Student: The target is a bacterial GIY-YIG nuclease family protein, or possibly one domain of it: MPHSESKIKTDIKAYVRKEAGPYKSWYIGVTNDPERRLFVEHGVQKENGWWIYRGATSAAVARKVEEHFINLGMDGAPGGGDEKSDVVYAYKKTSRTKP

The starting antibody Fv is: VH: QVQLVQSGAEVKKPGSSVKVSCRASGGTFNSFRISWVRQAPGQGLEWMGGIYPSSGTTHYAQKFQGRVTITADASTSTAYMELSSLRSEDTAVYYCARLPDLTGGWRDLGDDVFFYWGQGTLVTVSS VL: AIRMTQSPSSVSASVGDRVTITCRASQSILIFLAWYQQKPGKAPKLLIYSADSLQSGVPSRFSGSGSGTDFTLTISSLQPEDFATYYCQQYYSDPLTFGPGTKVDIK

Predicted structure:
């Protein structure tokens, strides 16, 4: 079920607060396939990693959320994804992950 | 659609053990923690522990540490909960379930695929 | 472990009434709270997750609110099928814990 910009920001903020660490320890991006992007391409561990993803109501909303958290200090690659990338995701970086 | 189907009711004597099975059908067994929750007659819900089937990693509530063993068999998509040294106060309905939790990331809750309870298994402990 | 309490323990209400159930955590759980409905002889059914997010297929008369330690489940216009026991559950940390339940009975 797609989520509003406000709800996604709330969920990601709460998750970052729960799992500790500054925003700069996290990576945020947009995609159309969050599980492949997180677990294969970034190398995030599914069971032991800190990760979240949410489907947005549009790709534009997903990019607004991405921009918001990059402005707060998360790592990211602005310009990633395309107009079908309506899922926003974030993960806590480790020595194993590839941003 | 994912279903969790549990083994049938059991009557046990004090001091014995019980092993309840929970088979997942219609979905991905290895992707989520399977939890065990019990409910004594007329009482509330009590989380006992859970397992990630893919890694075999287990978590136990302190109250049950040492008496409960939770396992999984990926080839049959089945989780098991074994409770030993049974007492009359262990009489309860035992549920397996996929619950909201934050261990292993926080997936988007899509449609109805991810949170599901088994039908429950009544275990009666009496002499 | 995080203790969860609920109020009231029971309520008698009529079809069409607004029913409000509260849940309190012994420490902040941020937004990591779920609400369940359970009918006699049945497994619990998830209604709300993340404090205020409605599970797919749940009627819109159910809503959740709150954060931190104080949470509320509201049924805006009670229907005959809503007579059940309602539980909150925190998932901020293991062990997962449930509130003691609130029984909603027909008046």
């Amino acid at each position: 079920m797609p989520h509003s910009e406000s709800k996604i920001k709330t969920d990601i903020k709460a998750y970052v607060r729960k799992e500790a660490g500054p925003y700069k320890s996290w990576y945020i991006g947009v995609t159309n396939d969050p599980e492949r992007r997180l677990f294969v391409e970034h190398g995030v561990q599914k069971e032991n990693g800190w990760w979240i993803y949410r489907g947005a109501t549009s790709a534009a909303v997903a990019r607004k959320v991405e921009e918001h958290f990059i402005n707060l200090g998360m790592d990211g690659a602005p310009g990633g994804g395309d107009e079908k990338s309506d899922v926003v995701y974030a993960y806590k970086k480790t020595s194993r992950t590839k941003p | 659609q994912v279903q969790l189907v549990q083994s049938g009711a059991e009557v046990k004597k004090p001091g014995s053990s019980v092993k309840v099975s929970c088979r997942a059908s219609g979905g991905t067994f290895n992707s989520f923690r399977i939890s065990w929750v019990r409910q004594a007659p007329g009482q509330g819900l009590e989380w006992m522990g859970g397992i990630y089937p893919s890694s075999g990693t287990t978590h136990y509530a302190q109250k049950f540490q040492g008496r409960v063993t939770i396992t999984a068999d990926a080839s049959t998509s089945t989780a098991y909960m074994e409770l030993s040294s049974l007492r009359s106060e262990d009489t309860a309905v035992y549920y397996c379930a996929r619950l909201p939790d934050l261990t292993g990331g926080w997936r988007d809750l899509g449609d109805d695929v991810f949170f599901y309870w088994g039908q429950g298994t009544l275990v009666t402990v009496s002499s | 472990a995080i203790r969860m309490t609920q109020s009231p323990s029971s309520v008698s209400a009529s079809v069409g009434d607004r029913v409000t159930i509260t849940c309190r955590a012994s420490q902040s759980i941020l937004i990591f709270l779920a609400w369940y409905q359970q009918k006699p002889g049945k497994a619990p059914k998830l209604l709300i997750y993340s404090a205020d997010s409605l599970q797919s297929g749940v009627p819109s008369r159910f809503s959740g609110s709150g954060s931190g330690t104080d949470f509320t489940l509201t049924i805006s216009s009670l229907q005959p099928e809503d007579f059940a026991t309602y539980y909150c559950q925190q998932y901020y940390s293991d062990p997962l814990t449930f509130g003691p339940g609130t029984k909603v009975d027909i008046k």

Tutor: Every structure and binding outcome here is a computer prediction, not a measurement.

Student: Numbering each chain sequentially, the first trial is light-chain F32Y+S53H. What do the old residues do, and what happens?

Tutor: Phe32 in CDR-L1 rests against the target's helical Ala14 and Lys18, and Ser53 in CDR-L2 hydrogen-bonds to its Lys7. The pair is predicted to bind far worse, with no reliable placement on the target. Either the added hydroxyl or the bulkier histidine could be responsible.

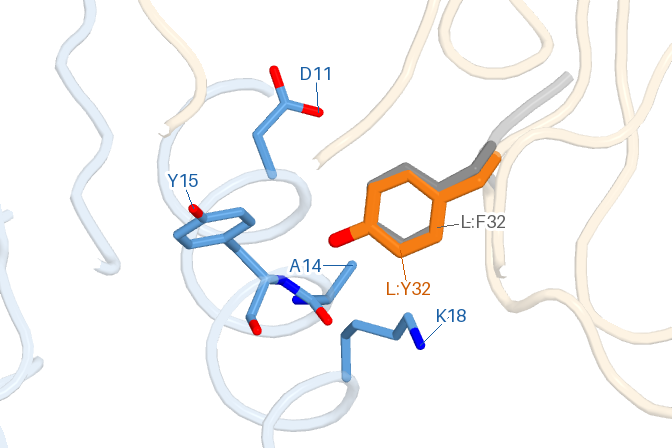
Light-chain F32Y beside target Asp11, Ala14, Tyr15 and Lys18, with the old side chain gray, the new one orange and the target's residues blue. Dashes in these pictures mark polar contacts in a single prediction; the description keeps to bonds found in a majority of the models.

Student: What about light-chain F32H alone?

Tutor: This replaces the same ring over target Ala14 and Lys18. Again the variant is predicted to bind far worse, and the model cannot settle on a complex. Histidine is smaller and more polar, which probably suits an alanine methyl and a lysine's hydrocarbon stem poorly.

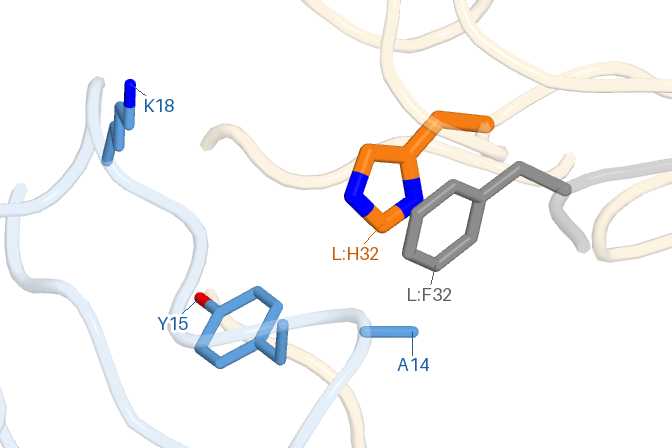
Light-chain F32H with target Ala14, Tyr15 and Lys18.

Student: How does heavy-chain D108L fare?

Tutor: Asp108 in CDR-H3 lies against target Tyr53 and Arg54, pairs backbones with Tyr53, and hydrogen-bonds to His3 and the Gly55 backbone. Predicted binding is about the same, so the starting design remains the incumbent. Leucine finds no lasting contact and the antibody shifts: heavy-chain Trp106 loses part of its hold, while light-chain Phe32 gains target Tyr15. The contacts don't explain why this costs so little.

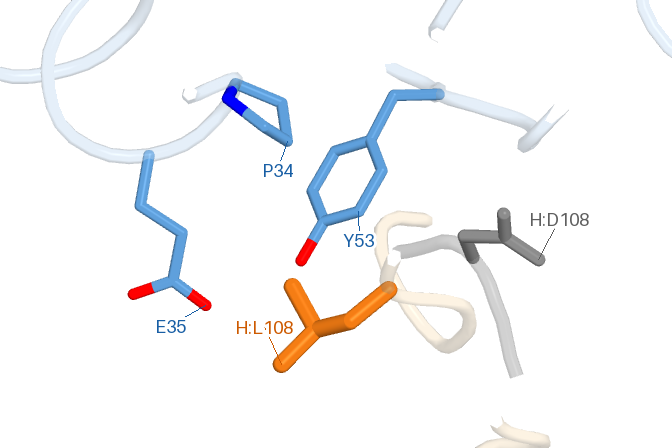
Heavy-chain D108L, with the designs superimposed, and target Pro34, Glu35 and Tyr53.

Student: And heavy-chain S54Y + light-chain Y92F?

Tutor: Ser54 in CDR-H2 hydrogen-bonds to target Glu47, and Tyr92 in CDR-L3 holds target Lys18 through packing and a backbone hydrogen bond. This combination is predicted to bind worse. Phe92 keeps those contacts, but Tyr54 merely leans on Glu47, and heavy-chain Arg107 loses a backbone hydrogen bond to target Arg54. The lost bonds may explain it, though neither mutation is tested alone.

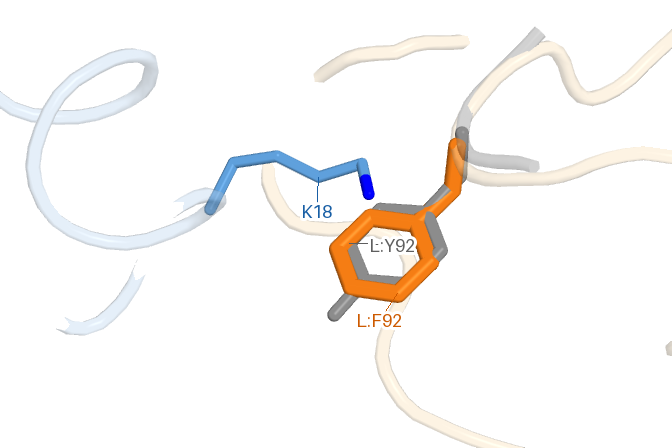
Light-chain Y92F with target Lys18.

Student: What comes of heavy-chain W106Y+R107F?

Tutor: Both sit in CDR-H3. Trp106 touches target Asp11, Tyr15, Ile52 and Arg54, and pairs backbones with strand residues Trp51 and Tyr53. Arg107 lies on those two aromatics and forms a salt bridge with target Glu35. The variant is predicted to bind worse than the incumbent. Backbone pairing survives and heavy-chain Leu109 gains contacts, but Tyr106 misses Asp11, Phe107 cannot form the salt bridge, and both lose backbone hydrogen bonds to Arg54. Lost reach and lost charge could each matter.

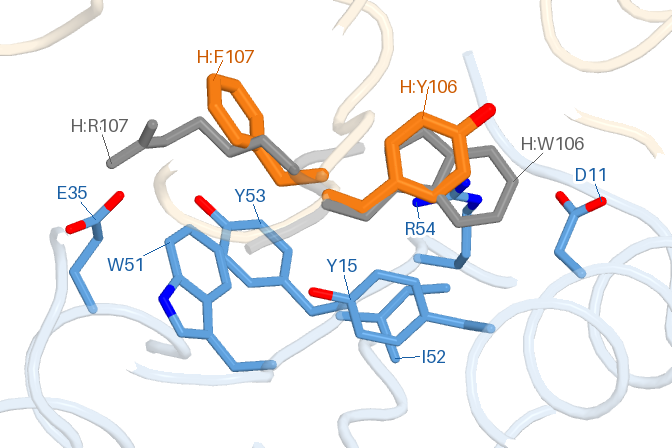
Heavy-chain W106Y+R107F with target Asp11, Tyr15, Glu35 and Trp51 through Arg54.

Student: What about light-chain Y49D?

Tutor: Tyr49 is a framework residue that only grazes target His3. With aspartate, the antibody is predicted to bind far better, and it becomes the incumbent. Asp49 has no persistent target contact, but neighboring light-chain Ser50 gains a hydrogen bond to target Lys7. Removing the ring may let that region settle, or negative charge may help near the lysine. The effect seems indirect.

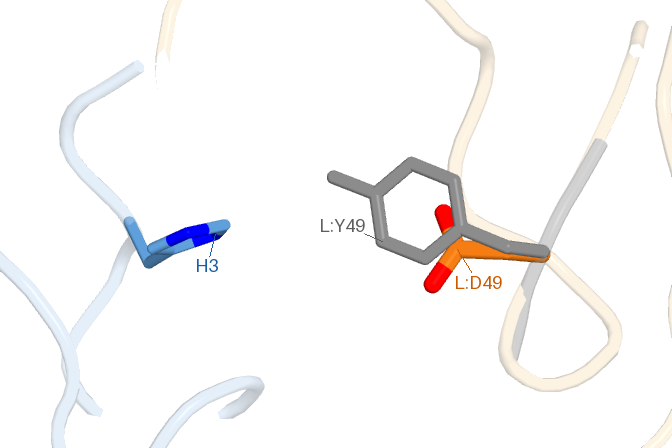
Light-chain Y49D with target His3.

Student: With Asp49 carried forward, how does heavy-chain R107M + light-chain Y92H do?

Tutor: Arg107 bridges to target Glu35 and hydrogen-bonds to Tyr53 and Arg54, though it lies near the like-charged Lys46. Tyr92 holds target Lys18. The mutant is predicted to bind worse. His92 preserves the Lys18 contacts, and Met107 still covers target Trp51 and Tyr53 but loses the polar bonds. That points tentatively to the arginine.

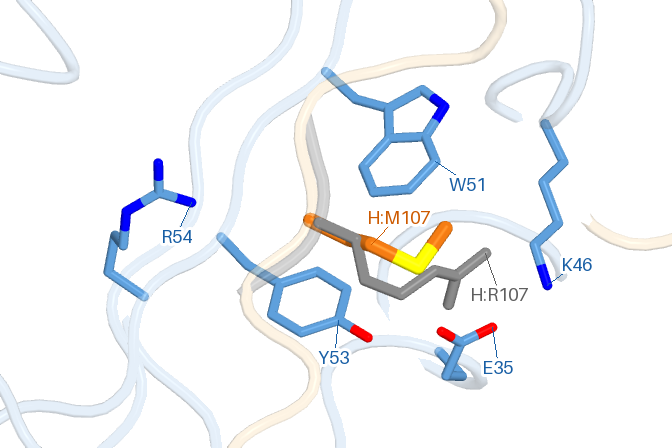
Heavy-chain R107M with target Glu35, Lys46, Trp51, Tyr53 and Arg54.

Student: And light-chain F32L?

Tutor: In the incumbent, Phe32 covers target Ala14, Tyr15 and Lys18. The leucine version is predicted to bind far worse and yields no trustworthy arrangement. Since leucine is also nonpolar, greasiness alone seems insufficient. Taken with the histidine and tyrosine trials, this suggests a need for phenylalanine's broad, flat, nonpolar ring.

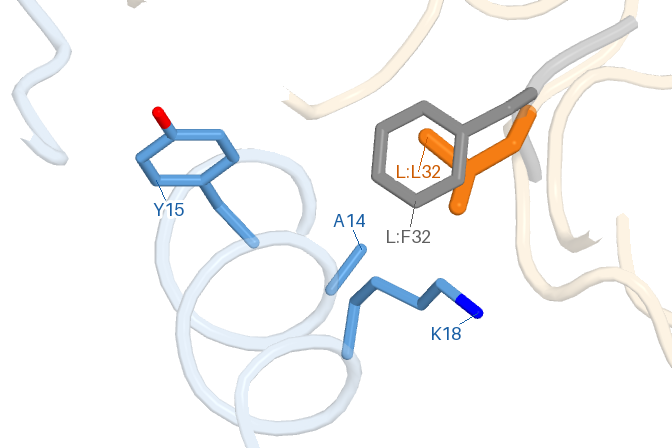
Light-chain F32L with target Ala14, Tyr15 and Lys18.

Student: What happens with heavy-chain G105F + light-chain S50N?

Tutor: Gly105 in CDR-H3 brushes target Tyr15, Lys46, Gly49 and Trp51, while Ser50 in CDR-L2 hydrogen-bonds to target Lys7. Together they are predicted to bind far worse, leaving no dependable complex to inspect. A ring may crowd the glycine's site or strain the loop, and asparagine may disturb the Lys7 bonds. This trial cannot separate them.

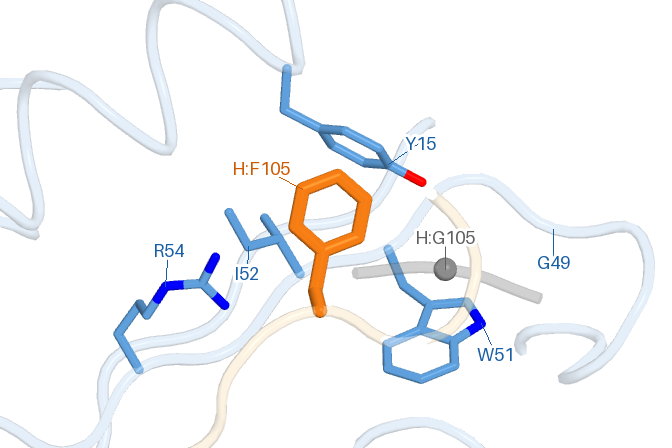
Heavy-chain G105F, with the designs superimposed, and target Tyr15, Gly49, Trp51, Ile52 and Arg54.

Student: How about light-chain L30F+S50A?

Tutor: Leu30 in CDR-L1 nestles against target Arg17 and Lys18, and Ser50 bonds to target Lys7. Compared with the incumbent, this is predicted to bind far worse. Phe30 keeps Arg17 but loses Lys18, and Ala50, lacking a hydroxyl, only skims Lys7 and Asp11. Loosening both ends of that helical patch probably hurts, in unknown proportions.

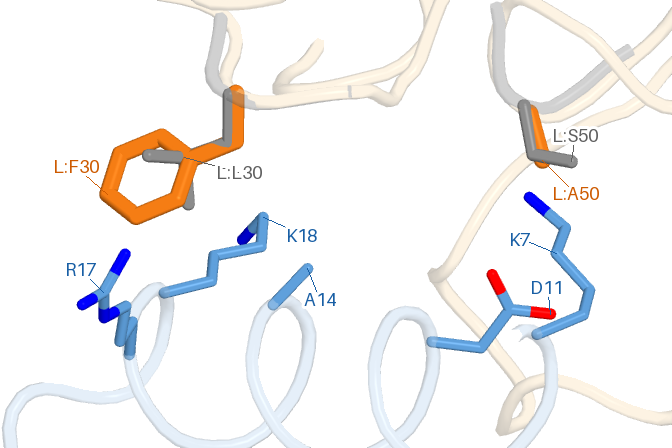
Light-chain L30F+S50A with target Lys7, Asp11, Ala14, Arg17 and Lys18.

Student: What does heavy-chain D108Y do?

Tutor: Asp108 still links target His3 and the strand from Tyr53 to Gly55. With tyrosine there, the design is predicted to bind far worse, and its position on the target is uncertain. A large ring may be unable to reproduce the aspartate's compact hydrogen bonding.

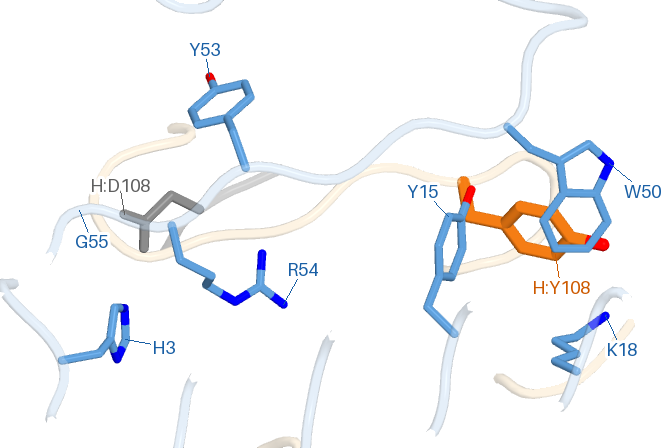
Heavy-chain D108Y, with the designs superimposed, and target His3, Tyr15, Lys18, Trp50 and Tyr53 through Gly55.

Student: And heavy-chain D108M?

Tutor: It replaces the same link to target His3 and the strand, and it too is predicted to bind far worse. The antibody moves, leaving Met108 just within reach of target Gly49 and Trp51. Heavy-chain Trp106 loses target Asp11 and Tyr15, and heavy-chain Leu102 loses Lys18. No substitute retains the original pose with confidence, so aspartate probably helps position the loop. Leucine's even result came against the earlier incumbent, which may have had less to lose.

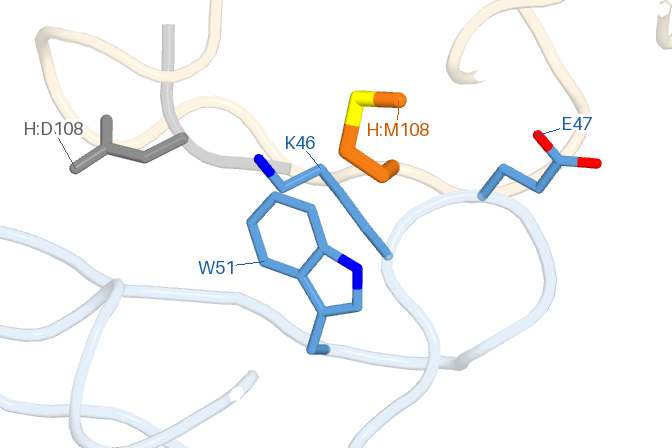
Heavy-chain D108M, with the designs superimposed, and target Lys46, Glu47 and Trp51.

Student: What about heavy-chain R107V?

Tutor: Arg107 supplies the salt bridge to target Glu35, plus packing and hydrogen bonds along the strand. Valine in its place is predicted to bind worse, and touches only target Trp51. This isolates the position and agrees with the phenylalanine and methionine trials: a long, positive side chain appears worthwhile despite nearby Lys46.

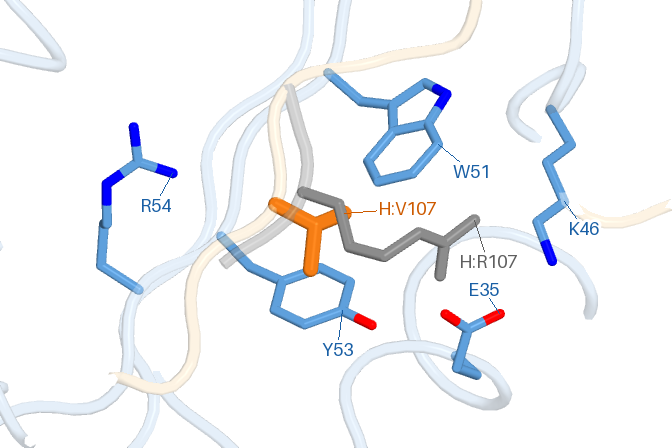
Heavy-chain R107V with target Glu35, Lys46, Trp51, Tyr53 and Arg54.

Student: How does light-chain L30Y turn out?

Tutor: Leu30 sits against target Arg17 and Lys18. The tyrosine variant is predicted to bind far worse, with no convincing docked structure. Alongside the phenylalanine trial, that suggests an aromatic ring is too bulky or rigid here.

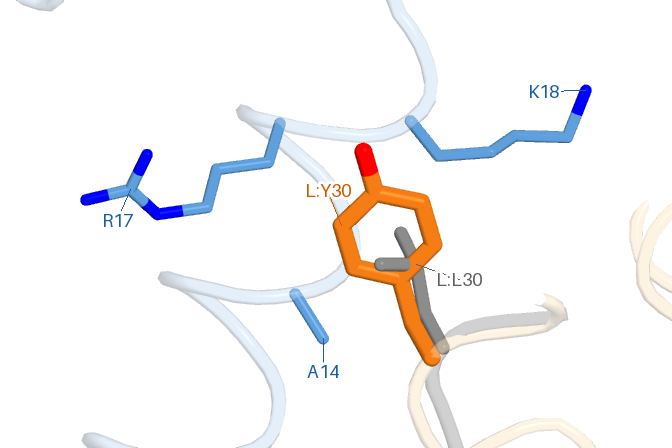
Light-chain L30Y with target Ala14, Arg17 and Lys18.

Student: And heavy-chain S31D + light-chain D52E?

Tutor: Ser31 in CDR-H1 has no regular target contact, while Asp52 in CDR-L2 forms a salt bridge with target Lys7. The pair is predicted to bind better and becomes the incumbent. Asp31 makes a new salt bridge with target Lys46, whereas Glu52 hardly meets Lys7. The new bridge is a plausible source of the gain, but neither mutation is isolated.

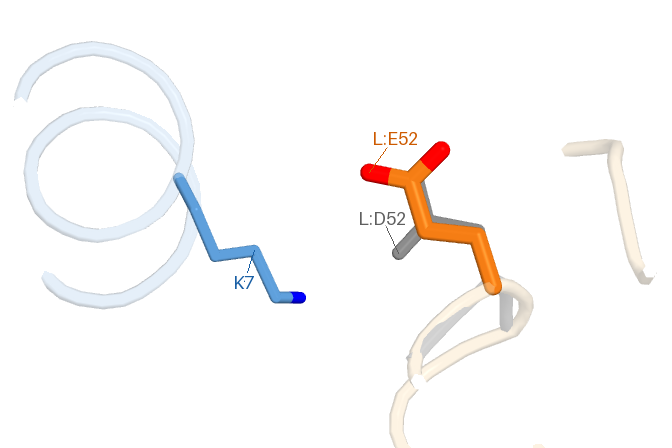
Light-chain D52E with target Lys7.

Student: On that background, what about light-chain L30I?

Tutor: Leu30 still contacts target Arg17 and Lys18. Predicted binding is essentially unchanged, so the incumbent stays. Isoleucine keeps both contacts and adds target Ala14. Its similar size and nonpolar character probably let it fit where the rings do not.

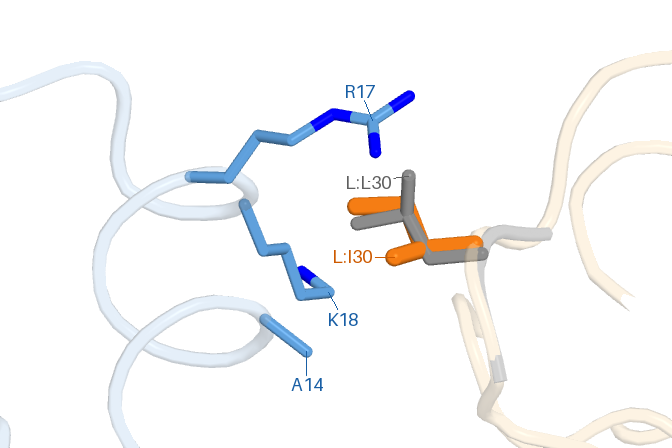
Light-chain L30I with target Ala14, Arg17 and Lys18.

Student: Which design is best overall?

Tutor: The one carrying heavy-chain S31D and light-chain Y49D+D52E. It has a confidently modelled interface and is predicted to bind far better than the start.

Its sequence is: VH: QVQLVQSGAEVKKPGSSVKVSCRASGGTFNDFRISWVRQAPGQGLEWMGGIYPSSGTTHYAQKFQGRVTITADASTSTAYMELSSLRSEDTAVYYCARLPDLTGGWRDLGDDVFFYWGQGTLVTVSS VL: AIRMTQSPSSVSASVGDRVTITCRASQSILIFLAWYQQKPGKAPKLLIDSAESLQSGVPSRFSGSGSGTDFTLTISSLQPEDFATYYCQQYYSDPLTFGPGTKVDIK

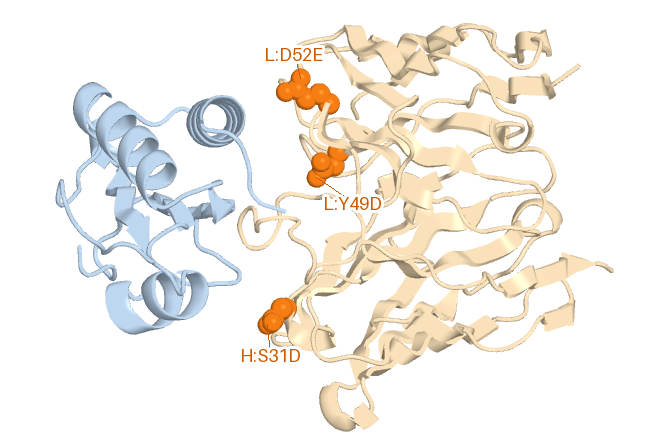
The whole final complex, with the target pale blue, the antibody pale orange and side chains that differ from the start as orange spheres.

Student: So what does this target want from a binder?

Tutor: The predictions favor a heavy-chain CDR-H3 paired with the target's Trp51 to Gly55 strand: a broad tryptophan at 106, arginine at 107 reaching Glu35, and a compact aspartate at 108. Along the target's helix, they favor light-chain phenylalanine at 32, leucine or isoleucine at 30, and serines at 50 and 53 bonding to Lys7, although the serines are only changed in pairs with other positions. At the edges, aspartate is favored at light-chain 49 and, less certainly, at heavy-chain 31 opposite target Lys46.

They argue against rings at light-chain 30, any of the tested replacements for light-chain Phe32, uncharged residues at heavy-chain 107, and tyrosine or methionine at heavy-chain 108. Bulk at heavy-chain 105 is also suspect. Overall, the predictions favor preserving the core's fit and adding acidic residues around its rim.